The target is a pentapeptide repeat-containing protein from Streptomyces, possibly a single domain of it: MVGAHTCRSNLTGASLVRANFDDASLRDARLDEANLVKASLCDVDASGASWRGTQIMGASLLDVDLRGADLTNAVVKENSFKVRVDANTIFNGFSGTIFGPIEVVSENGTQEVGGDDLERFIQRQGGNIRVLPRGEAR

The starting binder is an antibody Fv: VH: QVHLQQSGAELMKPGASVKISCKATGYTADYGEFEWVKQRPGHGLEWLGEIDRYDGETHYNEKFKGKATFTTDTSSNTAYMQLSSLTSEDSAVYYCSRYFGALFEYYWGQGTSVTVSS VL: DIVMTQATPSIPVTPGESVSISCRSNKSSQEKKLKRQLYWFLQRPGQSPRLLIFRGSDRFSGVPDRFSGSGSGTAFTLRISRVEAADVGIYFCLQKSPNSATFGAGTKLELK

A model of the two together, with the target as the first chain:
Amino acid sequence: MVGAHTCRSNLTGASLVRANFDDASLRDARLDEANLVKASLCDVDASGASWRGTQIMGASLLDVDLRGADLTNAVVKENSFKVRVDANTIFNGFSGTIFGPIEVVSENGTQEVGGDDLERFIQRQGGNIRVLPRGEAR
Amino acid sequence: QVHLQQSGAELMKPGASVKISCKATGYTADYGEFEWVKQRPGHGLEWLGEIDRYDGETHYNEKFKGKATFTTDTSSNTAYMQLSSLTSEDSAVYYCSRYFGALFEYYWGQGTSVTVSS
Amino acid sequence: DIVMTQATPSIPVTPGESVSISCRSNKSSQEKKLKRQLYWFLQRPGQSPRLLIFRGSDRFSGVPDRFSGSGSGTAFTLRISRVEAADVGIYFCLQKSPNSATFGAGTKLELK
């Protein structure tokens, strides 16, 4: 799946545990109800993709474009979730735990949102997430 | 934050078996691996293998297949490594580590010294 | 199997100097992916290893910015600027693969 062209692909209900989507295009893909537990999604264009009810627990999401994506009822746990979103990204029912921070793209440029601000940002969009503390070197 | 506590030093006779524990405390993720590493003086670090906390899947360094066996107890967040048929070549410090792949992060235990008498 | 080579086993250093430690993979056909799973660790005398760098160049939280990682393809470098006495120890690179991991042999940093 690395570097694969999966734009507009229908992956509804697919079992993709530990799947490697690094460098892939998932633009406008349908991932509804898919199982992406422990999947790798580094440097992925997932703009416009549908993630309704998708299970993403333990997945690595680094530099993922989620502008215009639909995350309705998606479930996260312990995800890096370092993603790019905009006003068209839907978070209704989005729940679980993430690390962040995220980038919010608007007409005024891009703003990094993390920590408590990220929790509040998602809550205002109809989601319910907790942001986890990062580990540190001794 | 994340802390890995290993069991104490072991003095063993050739042919015996030993089991080393590694307990993770703090925020230690449901979706990561316990990994095991051997360090003998003059030999650097050797990766022995890993066990996935999520589903128990194991991967062994081929050199240590049959020598090392990994298990976990998820209720206590503890990993175990058993070394069988001990020889003097098994005398080393054994580390557990916790790999949290979602963040590309590693945490290490303090090491367990195993000494196999001649 | 991936072999990670740290060609220099020991580097003598004076505090305040800058030093570079090299790590090279034998697997040229996987060059674009190697950096994403490349890690640097420091093992100080009498201590367990600790993470310094992940993804070839990303510093772990709390690691001073005088530690930097770089490289591409099969060749990777850890640079330590303004070395301090506390930086003495053995530096290991690690390459992870889907079902395995391989350490370099280590490079010892020691005071002159």

The site lies mostly in loops. It offers basic residues (R18, K38, K77, R134), acidic ones (D22, D23, D43, D63, E78) and nonpolar ones such as V37, M57, L62 and F99. Target residues have no prefix, while H: and L: mark the binder's heavy and light chains, each numbered sequentially. All structures and effects on binding here are computed estimates, and none has been measured.

With H:L103->I in CDR-H3, the binder is predicted to hold the target more tightly. Isoleucine lies against S80, F99 and R134, just as leucine does. Its earlier branch point may suit this surface, but the contacts do not explain the gain. This becomes the best design so far, and each design that follows starts from, and is compared with, the best at that point.

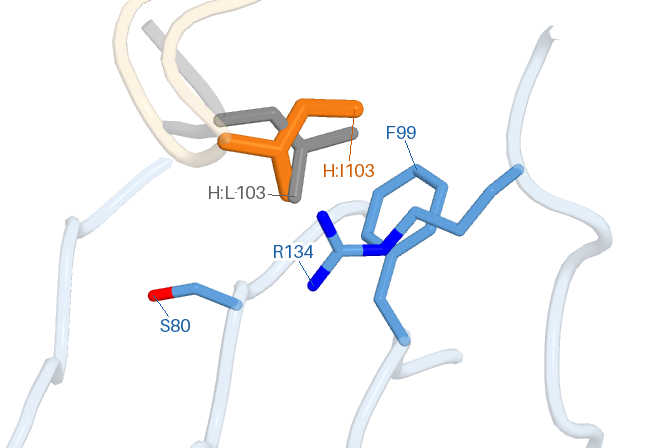
H:L103->I beside S80, F99 and R134, with the old side chain gray, the new one orange and target residues blue. These views use one predicted model apiece and draw its polar contacts as dashes; the discussion ignores those that don't recur across predictions.

If you make L:R36->S in CDR-L1, predicted binding goes down. Arginine forms salt bridges with D22, D23 and D43 and rests against C42. Serine, short and neutral, makes no lasting contact, which probably leaves this acidic cluster short of a counter-charge. Arginine stays.

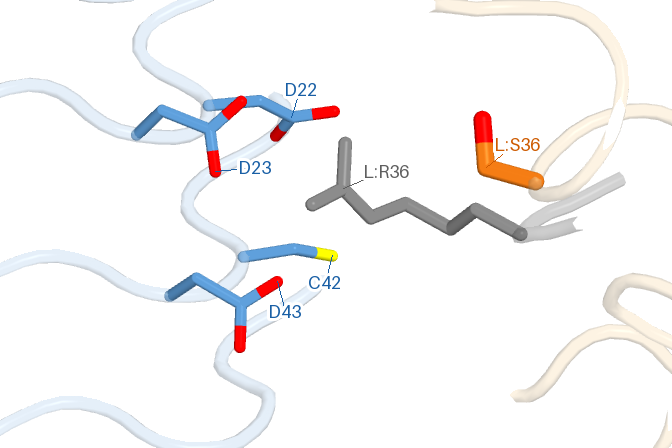
L:R36->S with D22, D23, C42 and D43.

The binder with L:F60->Y in CDR-L2 is expected to bind less avidly than the best design so far. Phenylalanine lies along G135, E136 and A137, whereas tyrosine loses its hold on that stretch. The added hydroxyl may be hard to accommodate there. The substitution is dropped.

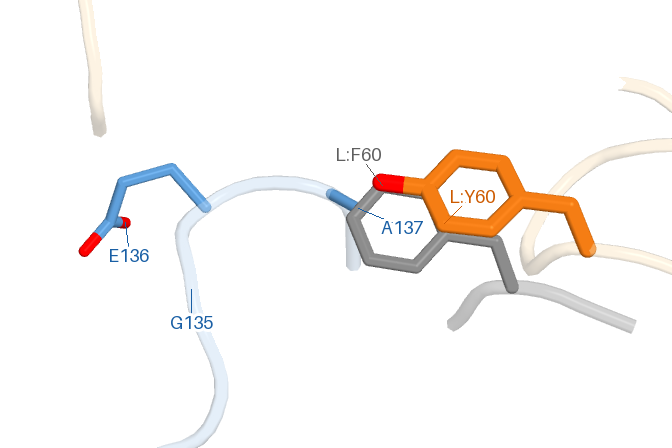
L:F60->Y with G135, E136 and A137.

With H:I103->V and L:F60->I, the modelled binder grips far less tightly. Valine, a carbon smaller, keeps F99 but loses S80 and R134, and L:I60 makes none of the ring's contacts. Both changes thin the nonpolar packing, though their shares of the loss cannot be separated. Neither is kept.

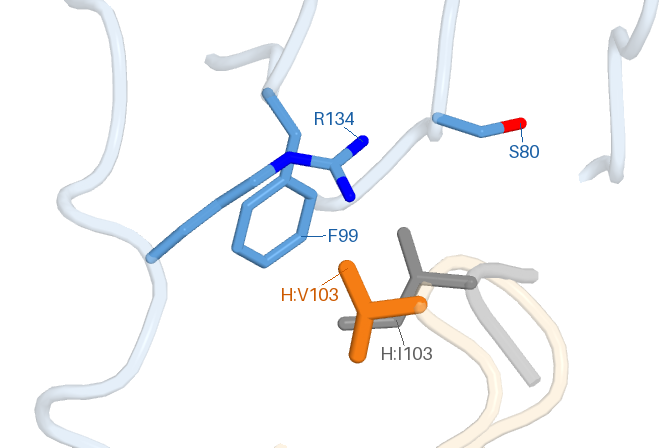
H:I103->V with S80, F99 and R134.

Make H:D30->W in CDR-H1 and H:Y107->V in CDR-H3, and computed binding falls. Tryptophan keeps the backbone hydrogen bond to E78 and removes a negative charge from beside it, but trades the salt bridge with K77 for simple packing. Valine gives up tyrosine's faint touch on G135. The lost charge pair is a plausible cause, although either substitution could be responsible. Both are discarded.

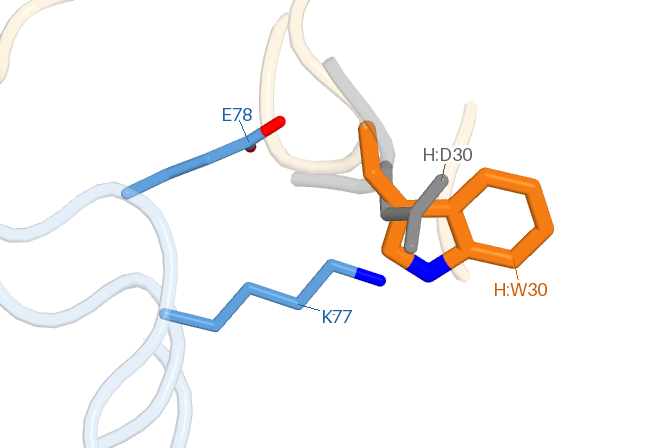
H:D30->W with K77 and E78.

The binder with L:S29->P in CDR-L1 and L:P98->D in CDR-L3 is predicted to bind about as avidly as the best design so far. Neither position has a stable contact with the target, before or after. Elsewhere, L:R36 loses its bridge to D22, with no evident cost overall. The pair is not adopted.

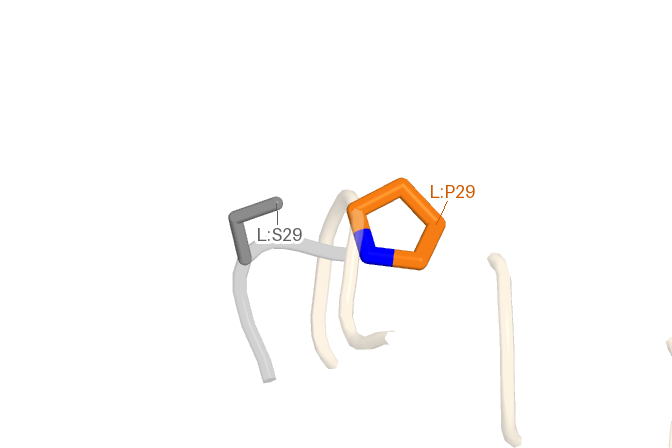
L:S29->P, with no target residue near enough to be drawn.

With L:F60->L, the binder appears in the model to bind less tightly. Leucine reaches A137 but misses G135 and E136. Taken with tyrosine and isoleucine, this suggests that the segment favors a flat, wholly nonpolar ring, and that greasiness or aromaticity alone is insufficient. Phenylalanine remains.

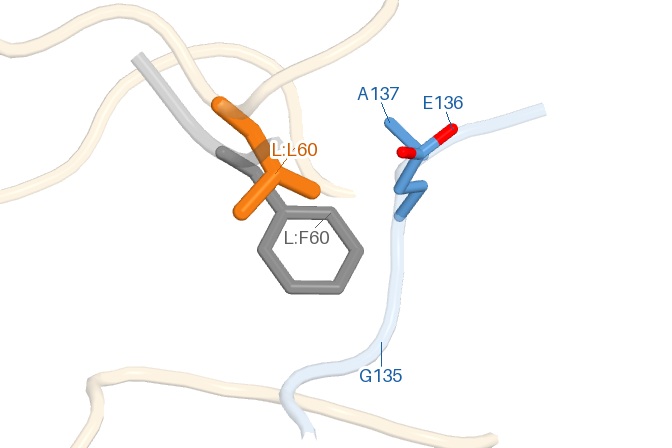
L:F60->L with G135, E136 and A137.

If you make H:E105->T in CDR-H3, expected binding drops. Glutamate forms a salt bridge with R134, while threonine finds no partner on the target. It presumably lacks both the reach and the charge, so glutamate is retained.

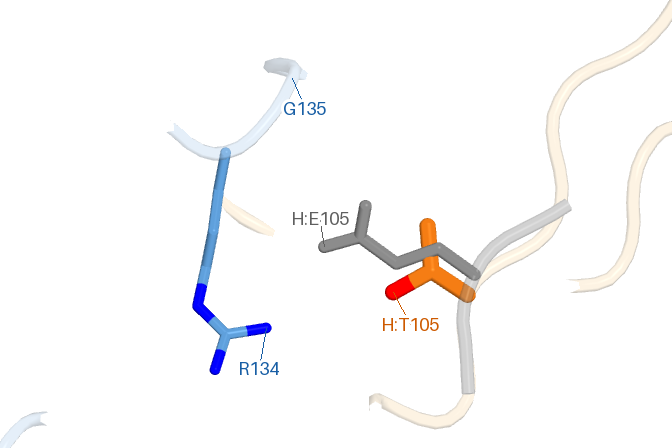
H:E105->T with R134 and G135.

The binder with H:E33->T in CDR-H1 and H:E57->R in CDR-H2 should, by prediction, roughly match the best design so far. Threonine gives up a salt bridge to K38. Arginine replaces a bridge to R18 with packing that brings positive charges together. Nearby H:D52 and H:D55 may supply enough negative charge to compensate, or the substitutions may offset each other. Neither is carried forward from this design.

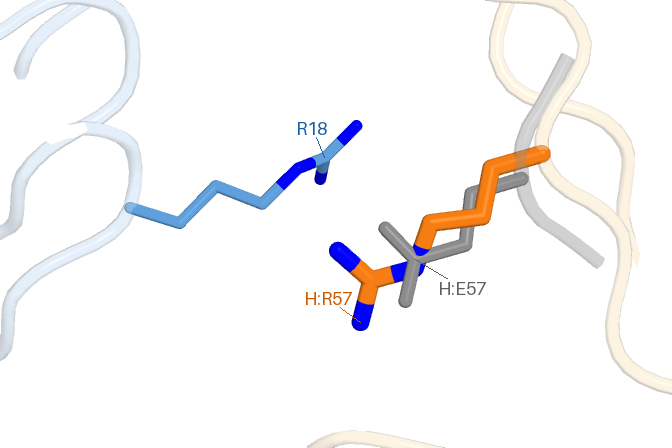
H:E57->R with R18.

With H:Y54->N in CDR-H2, the modelled binder holds on about as tightly. Tyrosine covers V37 and K38. Asparagine leaves V37 but still touches K38 and adds a hydrogen bond to it, while H:D55 gains a salt bridge to the same lysine. Polar contacts seem to make up for the lost ring. Tyrosine stays.

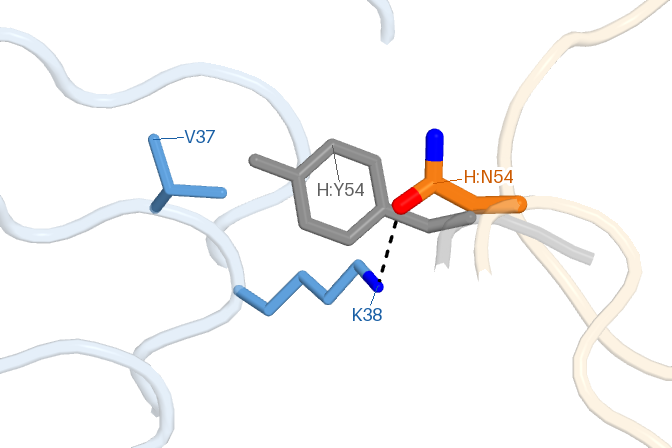
H:Y54->N with V37 and K38.

Make H:D30->E together with L:K32->S in CDR-L1, and predicted binding stays about level. Glutamate preserves the K77 salt bridge and the backbone hydrogen bond to E78, and its charge no longer crowds E78. Serine forfeits lysine's bridge to D23. A gain may cancel a loss, or both may matter little. The pair is set aside.

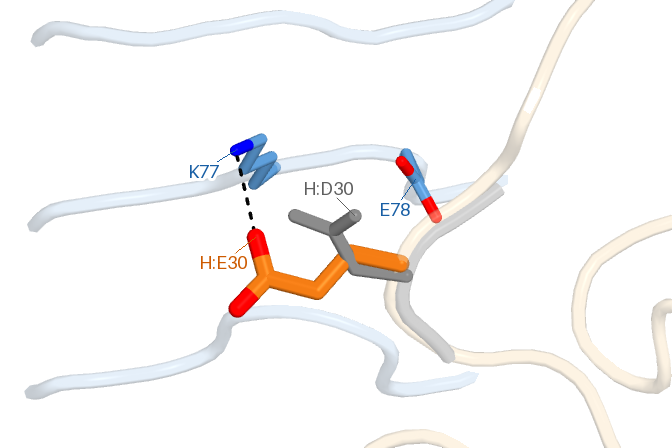
H:D30->E with K77 and E78.

The binder with H:A29->L in CDR-H1 and L:G56->A in CDR-L2 is expected to bind more avidly than the best design so far. Alanine at H:29 only grazes E78, whereas leucine settles against both E78 and F99. Nearby H:Y27 leaves L132 for P133, hydrogen bonding to its backbone. L:56 has no lasting target contact in either form. Added packing from leucine is the likelier explanation, but an indirect contribution from L:A56 cannot be excluded. Both are carried forward.

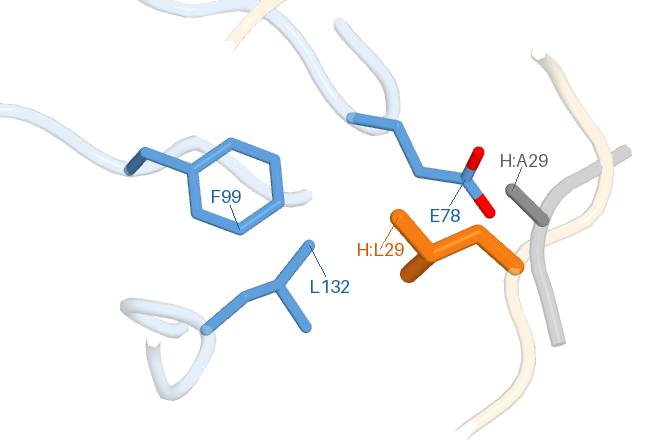
H:A29->L with E78, F99 and L132.

With H:I103->V and H:Y107->I, the binder is computed to bind less tightly. Here valine keeps isoleucine's contacts with F99 and R134. H:I107 loses tyrosine's light contact with G135 and E136, and the H:Y27 hydrogen bond to P133 disappears. Valine at H:103 and the removal of H:Y107 have each featured in another loss, but neither is tested alone. Both substitutions are dropped.

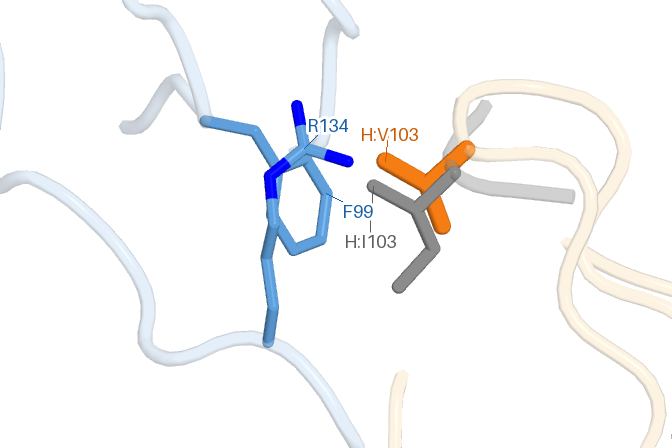
H:I103->V with F99 and R134.

If you make H:Y31->F and H:E33->T in CDR-H1, predicted binding goes up. Phenylalanine keeps tyrosine's place against K38, M57, G58, K77 and E78, along with the backbone hydrogen bond to E78, so the hydroxyl seems dispensable. Threonine again loses the K38 salt bridge, but H:D55 forms one, while H:D52 lets go of R18. Shedding polar groups may lower the cost of displacing water, though the contacts do not show which substitution helps. This is now the best design so far.

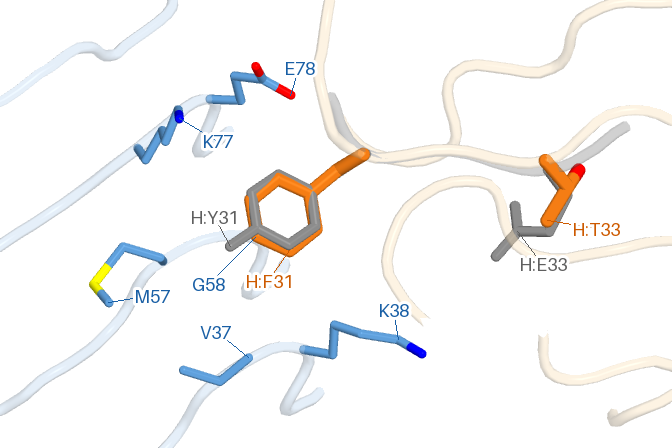
H:Y31->F and H:E33->T with V37, K38, M57, G58, K77 and E78.

The binder with H:F31->I and, in CDR-L2, L:R55->V is predicted to bind less avidly than the best design so far. Isoleucine keeps most of the ring's contacts but no longer reaches K38. Valine abolishes arginine's salt bridge with D63. Either loss could account for the decline, and neither substitution is kept.

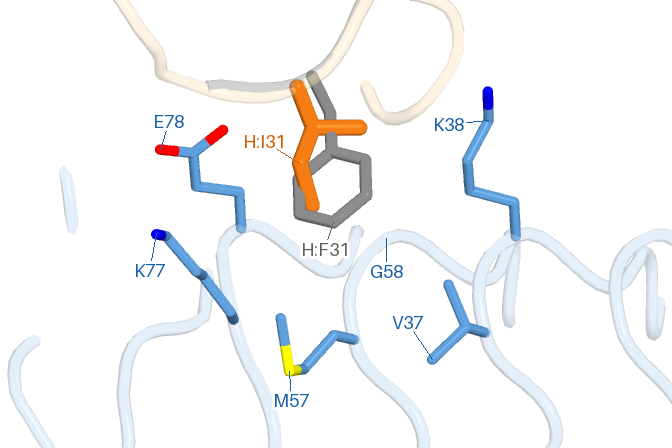
H:F31->I with V37, K38, M57, G58, K77 and E78.

The best design overall carries H:A29->L, H:Y31->F, H:E33->T, H:L103->I and L:G56->A. It is predicted to bind far better than the starting antibody, and its interface is modelled with confidence.

Its sequence is: VH: QVHLQQSGAELMKPGASVKISCKATGYTLDFGTFEWVKQRPGHGLEWLGEIDRYDGETHYNEKFKGKATFTTDTSSNTAYMQLSSLTSEDSAVYYCSRYFGAIFEYYWGQGTSVTVSS VL: DIVMTQATPSIPVTPGESVSISCRSNKSSQEKKLKRQLYWFLQRPGQSPRLLIFRASDRFSGVPDRFSGSGSGTAFTLRISRVEAADVGIYFCLQKSPNSATFGAGTKLELK

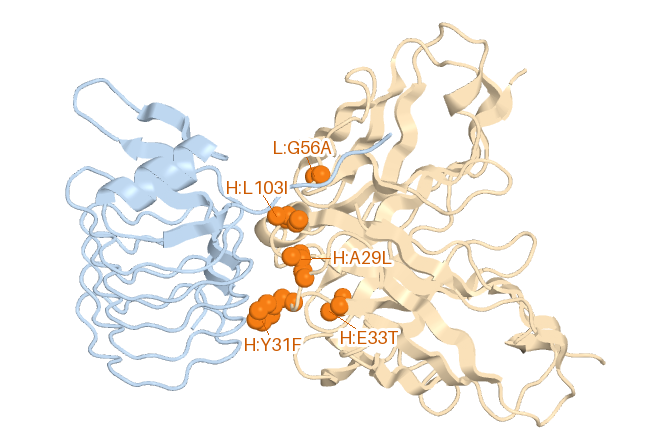
The whole final complex, with the target pale blue, the binder pale orange and side chains that differ from the start as orange spheres.

Against this target, the predictions favor closely fitted nonpolar side chains alongside selected charges. The clearest preferences come from single substitutions: isoleucine at H:103 against F99 and R134, phenylalanine at L:60 along G135 to A137, arginine at L:36 for the acidic cluster, and glutamate at H:105. That glutamate bridges to R134 early on and hydrogen bonds to the G135 backbone in the final model.

Paired substitutions give more tentative support to leucine at H:29 beside F99, phenylalanine at H:31 over M57 and G58, an acid at H:30 facing K77, and arginine at L:55 facing D63. The region opposite R18 and K38 appears more forgiving: with H:D52 and H:D55 in place, designs altered at H:33, H:54 or H:57 hold their predicted binding.

The predictions argue against replacing L:F60, even with tyrosine, and against putting short neutral residues at L:36 or H:105. Less certainly, they also disfavor shrinking H:I103 to valine or exchanging H:Y107 for a branched aliphatic side chain.